# A nanobody against a Paenibacillus histone acetyltransferase

The target was a histone acetyltransferase from Paenibacillus, or possibly one domain of it: MGDPLIGWAAARTNDVVFVYEQGGQVVGYIHGSPYELLFSGSLVNVLGFVVKKSRRNQGIGGKLIGHLEQWGQEHGFSGIKLLSHPSRTAAHRFYERRGYRFTKDQKNFIKNWQE

The starting binder was a nanobody (VHH): EVQLVESGGGVVQPGGSLRLSCAASGFLVEDSLMHWVRQAPGKGPEWVSSIVNLGGFDLYADSVKGRFTISRDNSKNTLYLQMNSLRPEDTALYYCARTLVDGVVFHTDLRYFQYSSQGTLVTVSS

Predicted complex (target, then binder):
């Protein structure tokens, strides 16, 4: 089987999205974006990771992030980076069980050009 | 029976605008990962944009980002592509498609696109 993504990549963003579909319905997705670093290995930054509330705890999250991890390894990335709201303790346990390491809390600052 | 019917193509001058429509039947646009794909004469298919209702994401190819907007109207089961600031290189046959798979898929994996072969032609003449 050829790799149709090579032809498509010439016209798309560097972002990657994996989607989980059941019975013709999208029930989850994970969105990764290259996080390029000057002095260390680049990471895949998770910008979105959603599983439909009614379909949670069925292993869908694990399948989604597993595919992103495999994609990242195959494409030369050194790991995955993500941020999770402090209140999402179940998600934090999910990441820890999968070998993700909590590193630190950080303040998040934004400046928008549009007023 | 699943059907996707594209419309709204035409001939426009560079800098012009068009809105493409894709009327869907046999499935719900609101539940699906939907795409616009285009094929210029003599070239392979090019993914343009995708939208899904869950969590609210829409993605664009770099070549159209900032100029095209994907949207949907769930009450009409219809997908749209608003194309602004059109350029000659946007000339192509435009198709809508949905991803149909059981399991995990990369969002632009053509092997799992279900789409019409008819499309709607957009010509941007300089």

The site centred on target strands spanning Val16 to Tyr29, which offered both hydrophobic side chains and backbone hydrogen bonds. The binder's third recognition loop, CDR3, paired with the backbone of target Val17, Val19 and Glu21, while CDR1 and CDR2 lay around target Val26. Several other binder residues gathered on target Trp8.

All structures and binding outcomes here were predicted by computation, and none was measured. Numbering runs sequentially along each chain, without an antibody scheme. Each mutant was compared with its parent, the best design up to that point.

## G103I

Binder Gly103, in CDR3, shared a backbone hydrogen bond with target Glu21. Replacing it with isoleucine caused a large predicted loss of affinity, and the mutant could not be placed reliably on the target. Glycine permits backbone angles that a β-branched residue resists, so the mutation may have distorted the pairing loop.

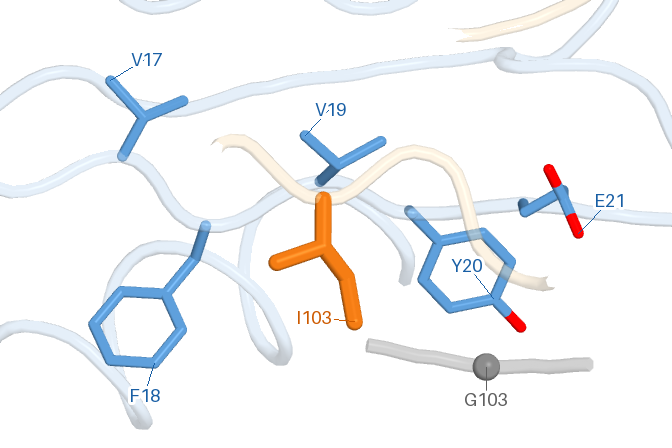
G103I laid onto the parent's pose by target Val17 to Glu21, with the old side chain gray, the new one orange and target residues blue. Only one of the repeated predictions is pictured each time, with dashes for its possible hydrogen bonds; a bond that most other predictions lack is treated as absent in the text.

## L33W

Binder Leu33 rested against target Val19. With tryptophan there, predicted affinity decreased sharply. No dependable model of the complex emerged, possibly because the indole ring needed more room than the strand surface allowed.

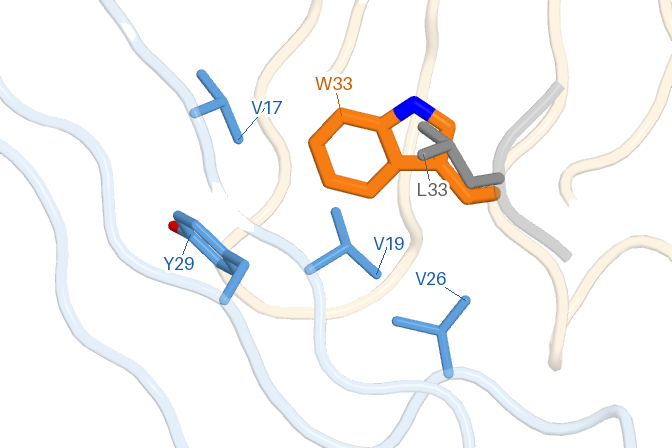
L33W beside target Val17, Val19, Val26 and Tyr29.

## F57L, F106L and T108G

Three binder side chains were reduced together: Phe57, which touched target Val17 and Tyr29; Phe106, on target Val16 and Phe18; and Thr108, on target Trp8. The predicted loss was large, and the binding geometry became uncertain. Reduced packing or a loop loosened by glycine could have contributed, but the mutant did not separate these effects.

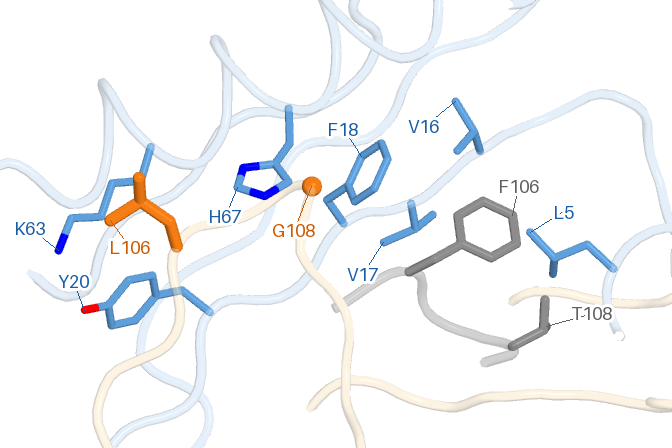
F106L and T108G laid onto the parent's pose near target Leu5, Val16, Val17 and Phe18.

## V52Y

Tyrosine replaced binder Val52, a CDR2 residue in contact with target Val26. Predicted affinity decreased, and no convincing bound arrangement was found. A long aromatic side chain probably fitted poorly where a compact one had met the strands.

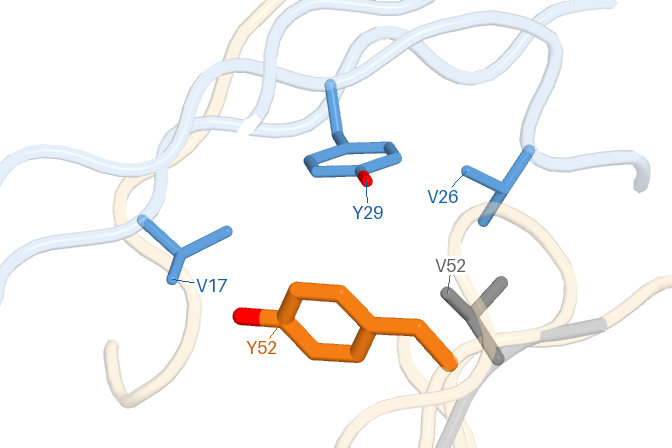
V52Y with target Val17, Val26 and Tyr29.

## H107V

Binder His107 lay against target Val17, paired with it backbone to backbone, and made a further hydrogen bond to its main chain. Valine brought a predicted gain in affinity, and this mutant became the parent. Val107 kept the pairing and the packing but gave up the additional bond. Its preference for extended backbones, and its nonpolar match to target Val17, may have outweighed that cost.

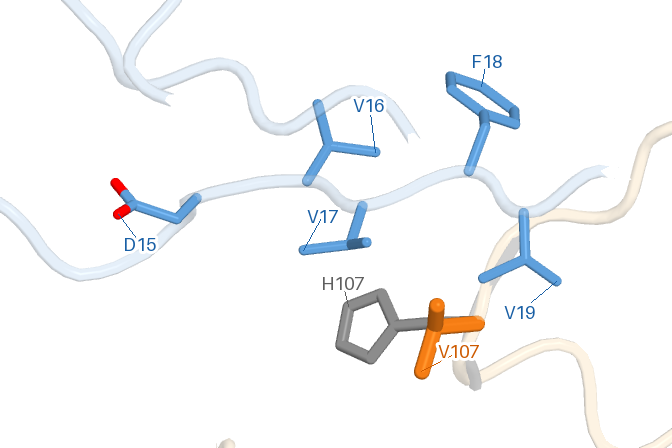
H107V alongside target Asp15 to Val19.

## V104I

Binder Val104, here lengthened to isoleucine, sat between target strand residues Phe18 and Tyr20 and target helix residues Lys63, Leu64 and His67. Predicted affinity was essentially unchanged, so the parent was kept. Ile104 touched the same residues, suggesting that the pocket accepted an extra carbon without rewarding it.

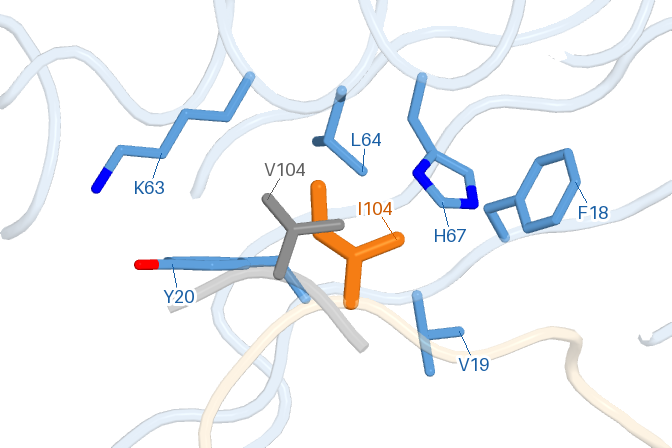
V104I among target Phe18, Tyr20, Lys63, Leu64 and His67.

## G103I with Val107 present

Isoleucine again replaced binder Gly103, the backbone partner of target Glu21, now in the parent carrying Val107. A steep decrease in predicted affinity followed, again without a trustworthy pose. The same result in two backgrounds pointed to a local constraint of space or backbone shape.

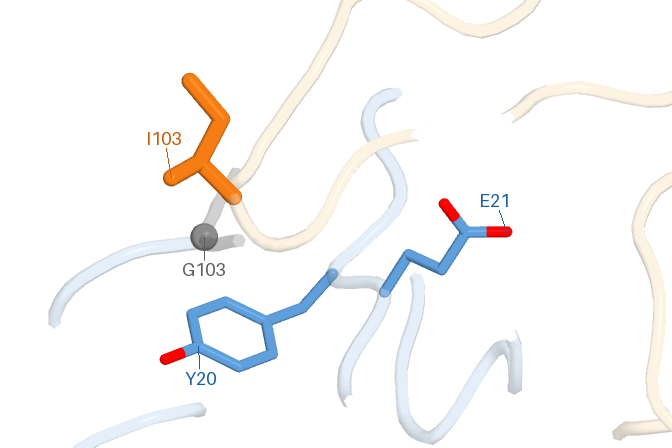
G103I next to target Tyr20 and Glu21.

## F106W

Binder Phe106, which covered target Val16 and Phe18, was enlarged to tryptophan. Predicted affinity held about level, and the mutation was not carried forward. Trp106 retained both partners, while binder Val101 stopped packing against target Glu21. The larger ring apparently fitted but offered no net advantage.

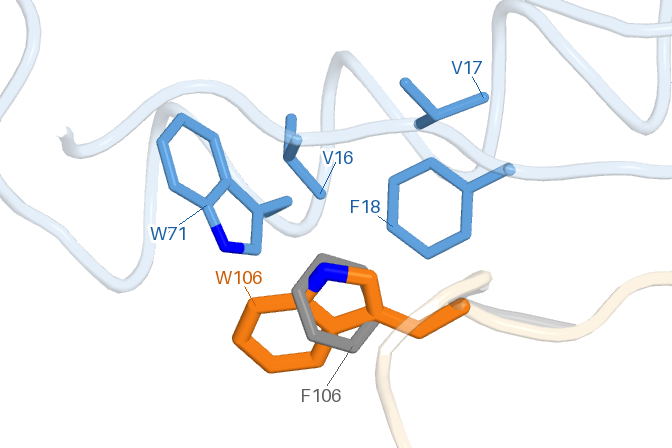
F106W with target Val16, Val17, Phe18 and Trp71.

## T99N

Binder Thr99 only grazed target Glu21. Changing it to asparagine produced a predicted loss. Asn99 made fuller contact with that glutamate, but binder Val101 lost both its packing and its backbone hydrogen bond there. The new contact seems to have come at the expense of more useful ones.

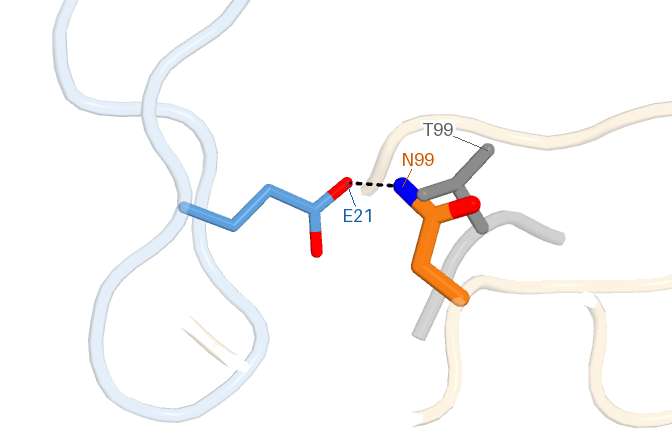
T99N beside target Glu21.

## D31A, L100T and G103S

In the parent, binder Asp31 touched target Gln25 and paired with the backbone of target Val26. Binder Leu100 brushed target Glu21, the backbone partner of binder Gly103. Mutating all three decreased predicted affinity greatly and left the complex poorly defined. The loss of glycine was a plausible cause, given G103I, although the other mutations could not be excluded.

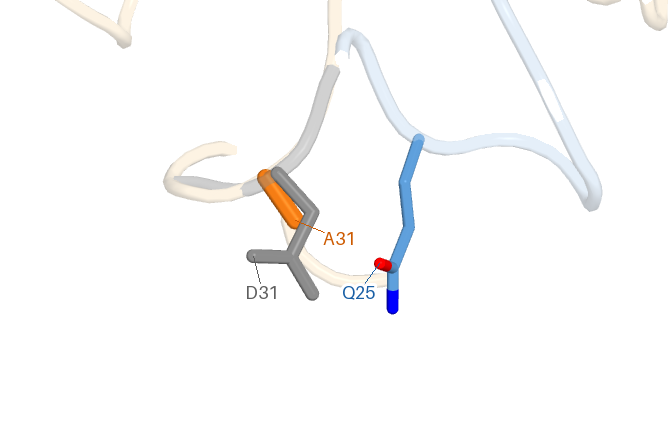
D31A laid onto the parent's pose beside target Gln25.

## F106L

Binder Phe106, in contact with target Val16 and Phe18, was changed to leucine on its own. The result was a large predicted gain, and the mutant became the parent. Leu106 met the same target residues, so the contacts alone did not explain the improvement. Because tryptophan had been neutral, shape was a likelier reason than size: a branched aliphatic group may have settled better than either flat ring. The earlier triple mutant containing F106L had given no sign of this benefit.

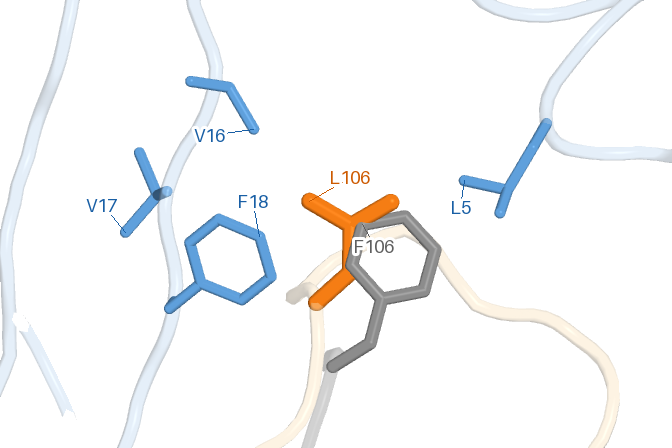
F106L near target Leu5, Val16, Val17 and Phe18.

## N53G, F57L and V101H

Binder Asn53 had no persistent target contact, binder Phe57 lay on target Val17 and Tyr29, and binder Val101 met target Glu21 through packing and a backbone hydrogen bond. With all three mutated, predicted affinity increased, and the set was carried forward.

Leu57 kept its partners, His101 kept the hydrogen bond without the packing, and Gly53 still made no lasting contact. Elsewhere, binder Val52 gained contact with target Val19 and Tyr29, and binder Asp102 bonded to the backbone of target Gly23. The loops may have seated more closely, though no single mutation could be credited.

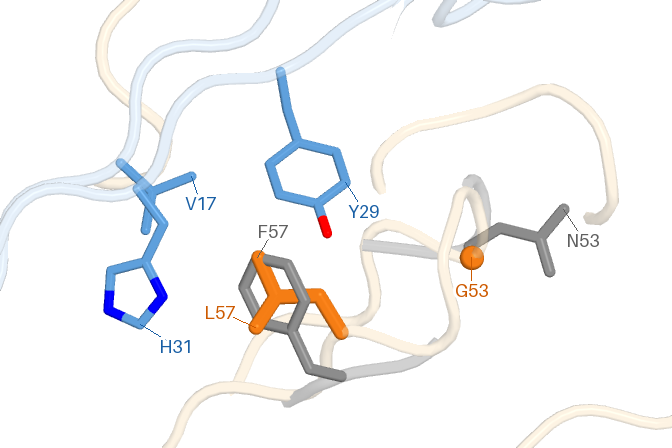
F57L and N53G with target Val17, Tyr29 and His31.

## V52I, L59Y and D109K

This mutant enlarged binder Val52, on target Val19 and Tyr29, and binder Leu59, on target Val17. It also reversed the charge of binder Asp109, which had no regular partner on the target. Predicted affinity fell steeply, and no reliable pose remained. Crowding over the strands would agree with V52Y, but the charge reversal might also have disturbed CDR3.

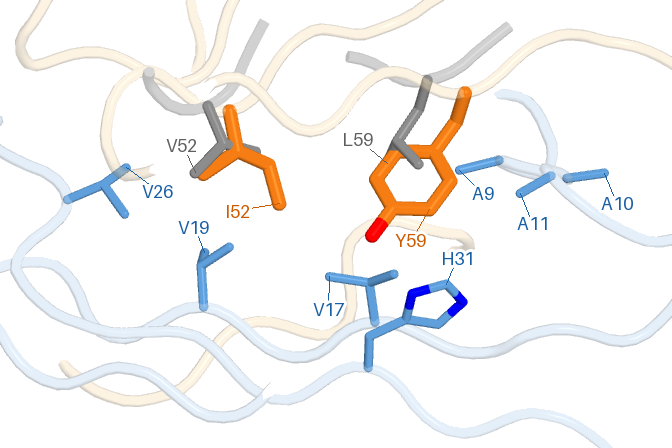
V52I and L59Y near target Ala9 to Ala11, Val17, Val19, Val26 and His31.

## Q114N

Binder Gln114 made no sustained contact with the target. Shortening it to asparagine left predicted affinity much the same, and the parent was retained. Asn114 was equally uninvolved, consistent with a conservative change outside the interface.

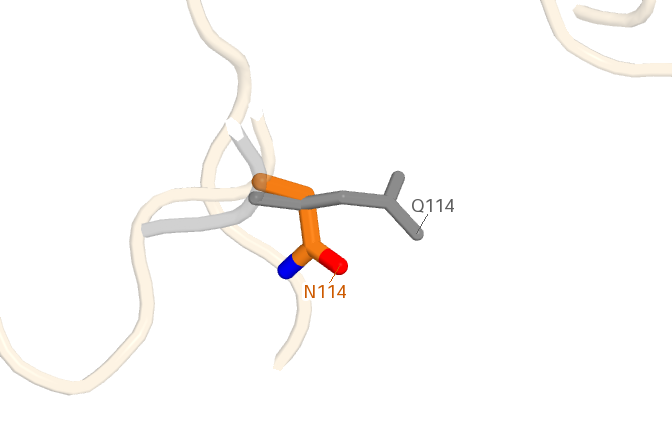
Q114N, with no target residue close enough to be drawn.

## T99Y

Binder Thr99, still at the fringe of target Glu21, was replaced by tyrosine. The predicted loss was large. Tyr99 itself hardly met the glutamate, but contacts shifted elsewhere. Binder Asp31 gained a salt bridge to target Lys52, binder Trp47 reached target Thr13, and binder Asp62 paired with the backbone of target Arg12. Meanwhile, binder Leu33 and Val52 both left target Val19. The ring may have tilted the binder, trading central hydrophobic packing for less valuable peripheral contacts.

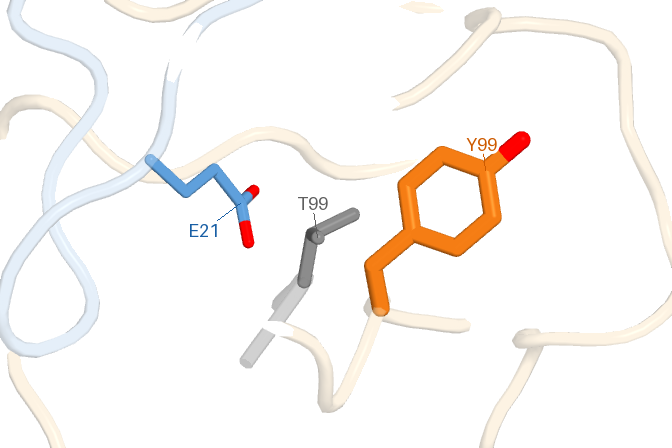
T99Y next to target Glu21.

## L59E, V105Q and L110M

Binder Leu59 touched target Val17, binder Val105 paired with the backbone of target Val19, and binder Leu110 had no stable contact in this parent. Together, the three mutations decreased predicted affinity. The contacts at these positions survived, Gln105 added packing on target Val19, and binder Asp102 reached target Gln22, so lost contacts were not the explanation. Placing polar groups against valines may have carried an uncompensated cost of desolvation.

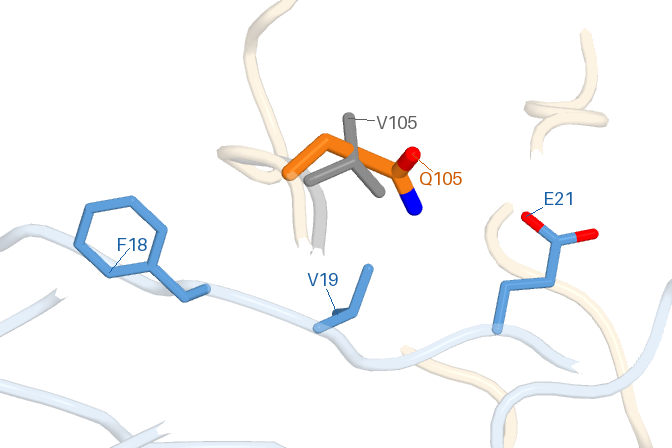
V105Q beside target Phe18, Val19 and Glu21.

## D31W

Tryptophan replaced binder Asp31, which touched and hydrogen-bonded to target Gln25 and paired with the backbone of target Val26. There was no appreciable predicted gain or loss, and the parent stood. Trp31 kept the packing and pairing but lost the bond to target Gln25. Binder Asp62 picked up target Thr13, while binder Val52 parted from target Tyr29. Tolerance of so different a side chain suggested that position 31 worked largely through its backbone.

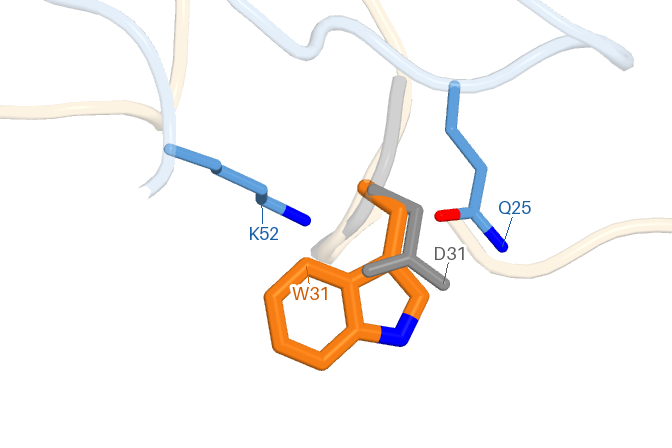
D31W with target Gln25 and Lys52.

## V104D, T108A and L110I

Binder Val104 filled the pocket formed by target Phe18, Tyr20, Lys63, Leu64 and His67. Binder Thr108 only skimmed target Leu5, and binder Leu110 lacked a consistent partner. Mutating the three gave a large predicted loss, with no credible bound structure. Burying a carboxylate in that largely nonpolar pocket was the likeliest cause, although V104D was not examined alone.

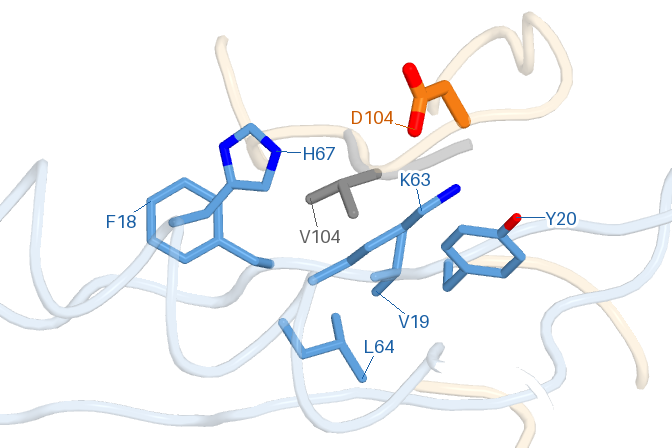
V104D among target Phe18, Tyr20, Lys63, Leu64 and His67.

## The final design

The best design carried N53G, F57L, V101H, F106L and H107V: EVQLVESGGGVVQPGGSLRLSCAASGFLVEDSLMHWVRQAPGKGPEWVSSIVGLGGLDLYADSVKGRFTISRDNSKNTLYLQMNSLRPEDTALYYCARTLHDGVVLVTDLRYFQYSSQGTLVTVSS

Its predicted affinity was far higher than that of the starting binder, and its interface was modelled with confidence. The early contacts with target Trp8 were absent, and binder Leu106 rested chiefly on target Phe18.

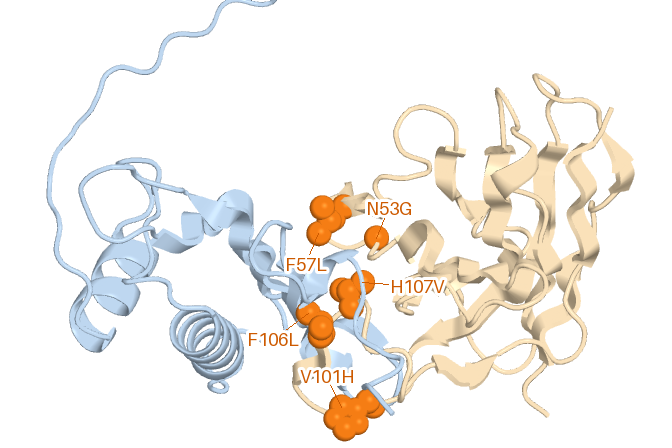
The whole final complex, with the target pale blue, the binder pale orange and side chains that differ from the start as orange spheres.

## What this target wants from a binder

The predictions favored a CDR3 that paired with the target strand, joining the backbones of binder residues 103, 105 and 107 to target Glu21, Val19 and Val17. Along this stretch they preferred glycine at 103, valine or isoleucine in the pocket at 104, leucine over an aromatic ring at 106, and valine over histidine at 107. Valine was retained at 105, though never varied alone.

A second, hydrophobic patch was carried by binder Leu33, Val52, Leu54, Leu57 and Leu59, over target Val17, Val19, Tyr29 and their neighbors. Aliphatic side chains of moderate size appeared to suit it. Binder positions 31 and 114 tolerated the changes tried.

The predictions disfavored large aromatics at binder positions 33 and 52, isoleucine at 103, and both replacements of Thr99, despite its slight contact with the target. Less certainly, because the mutations came in groups, they disfavored charged or polar side chains at 59, 104 and 105. Overall, they favored intact backbone pairing flanked by compact nonpolar side chains over added bulk or extra contacts at the rim.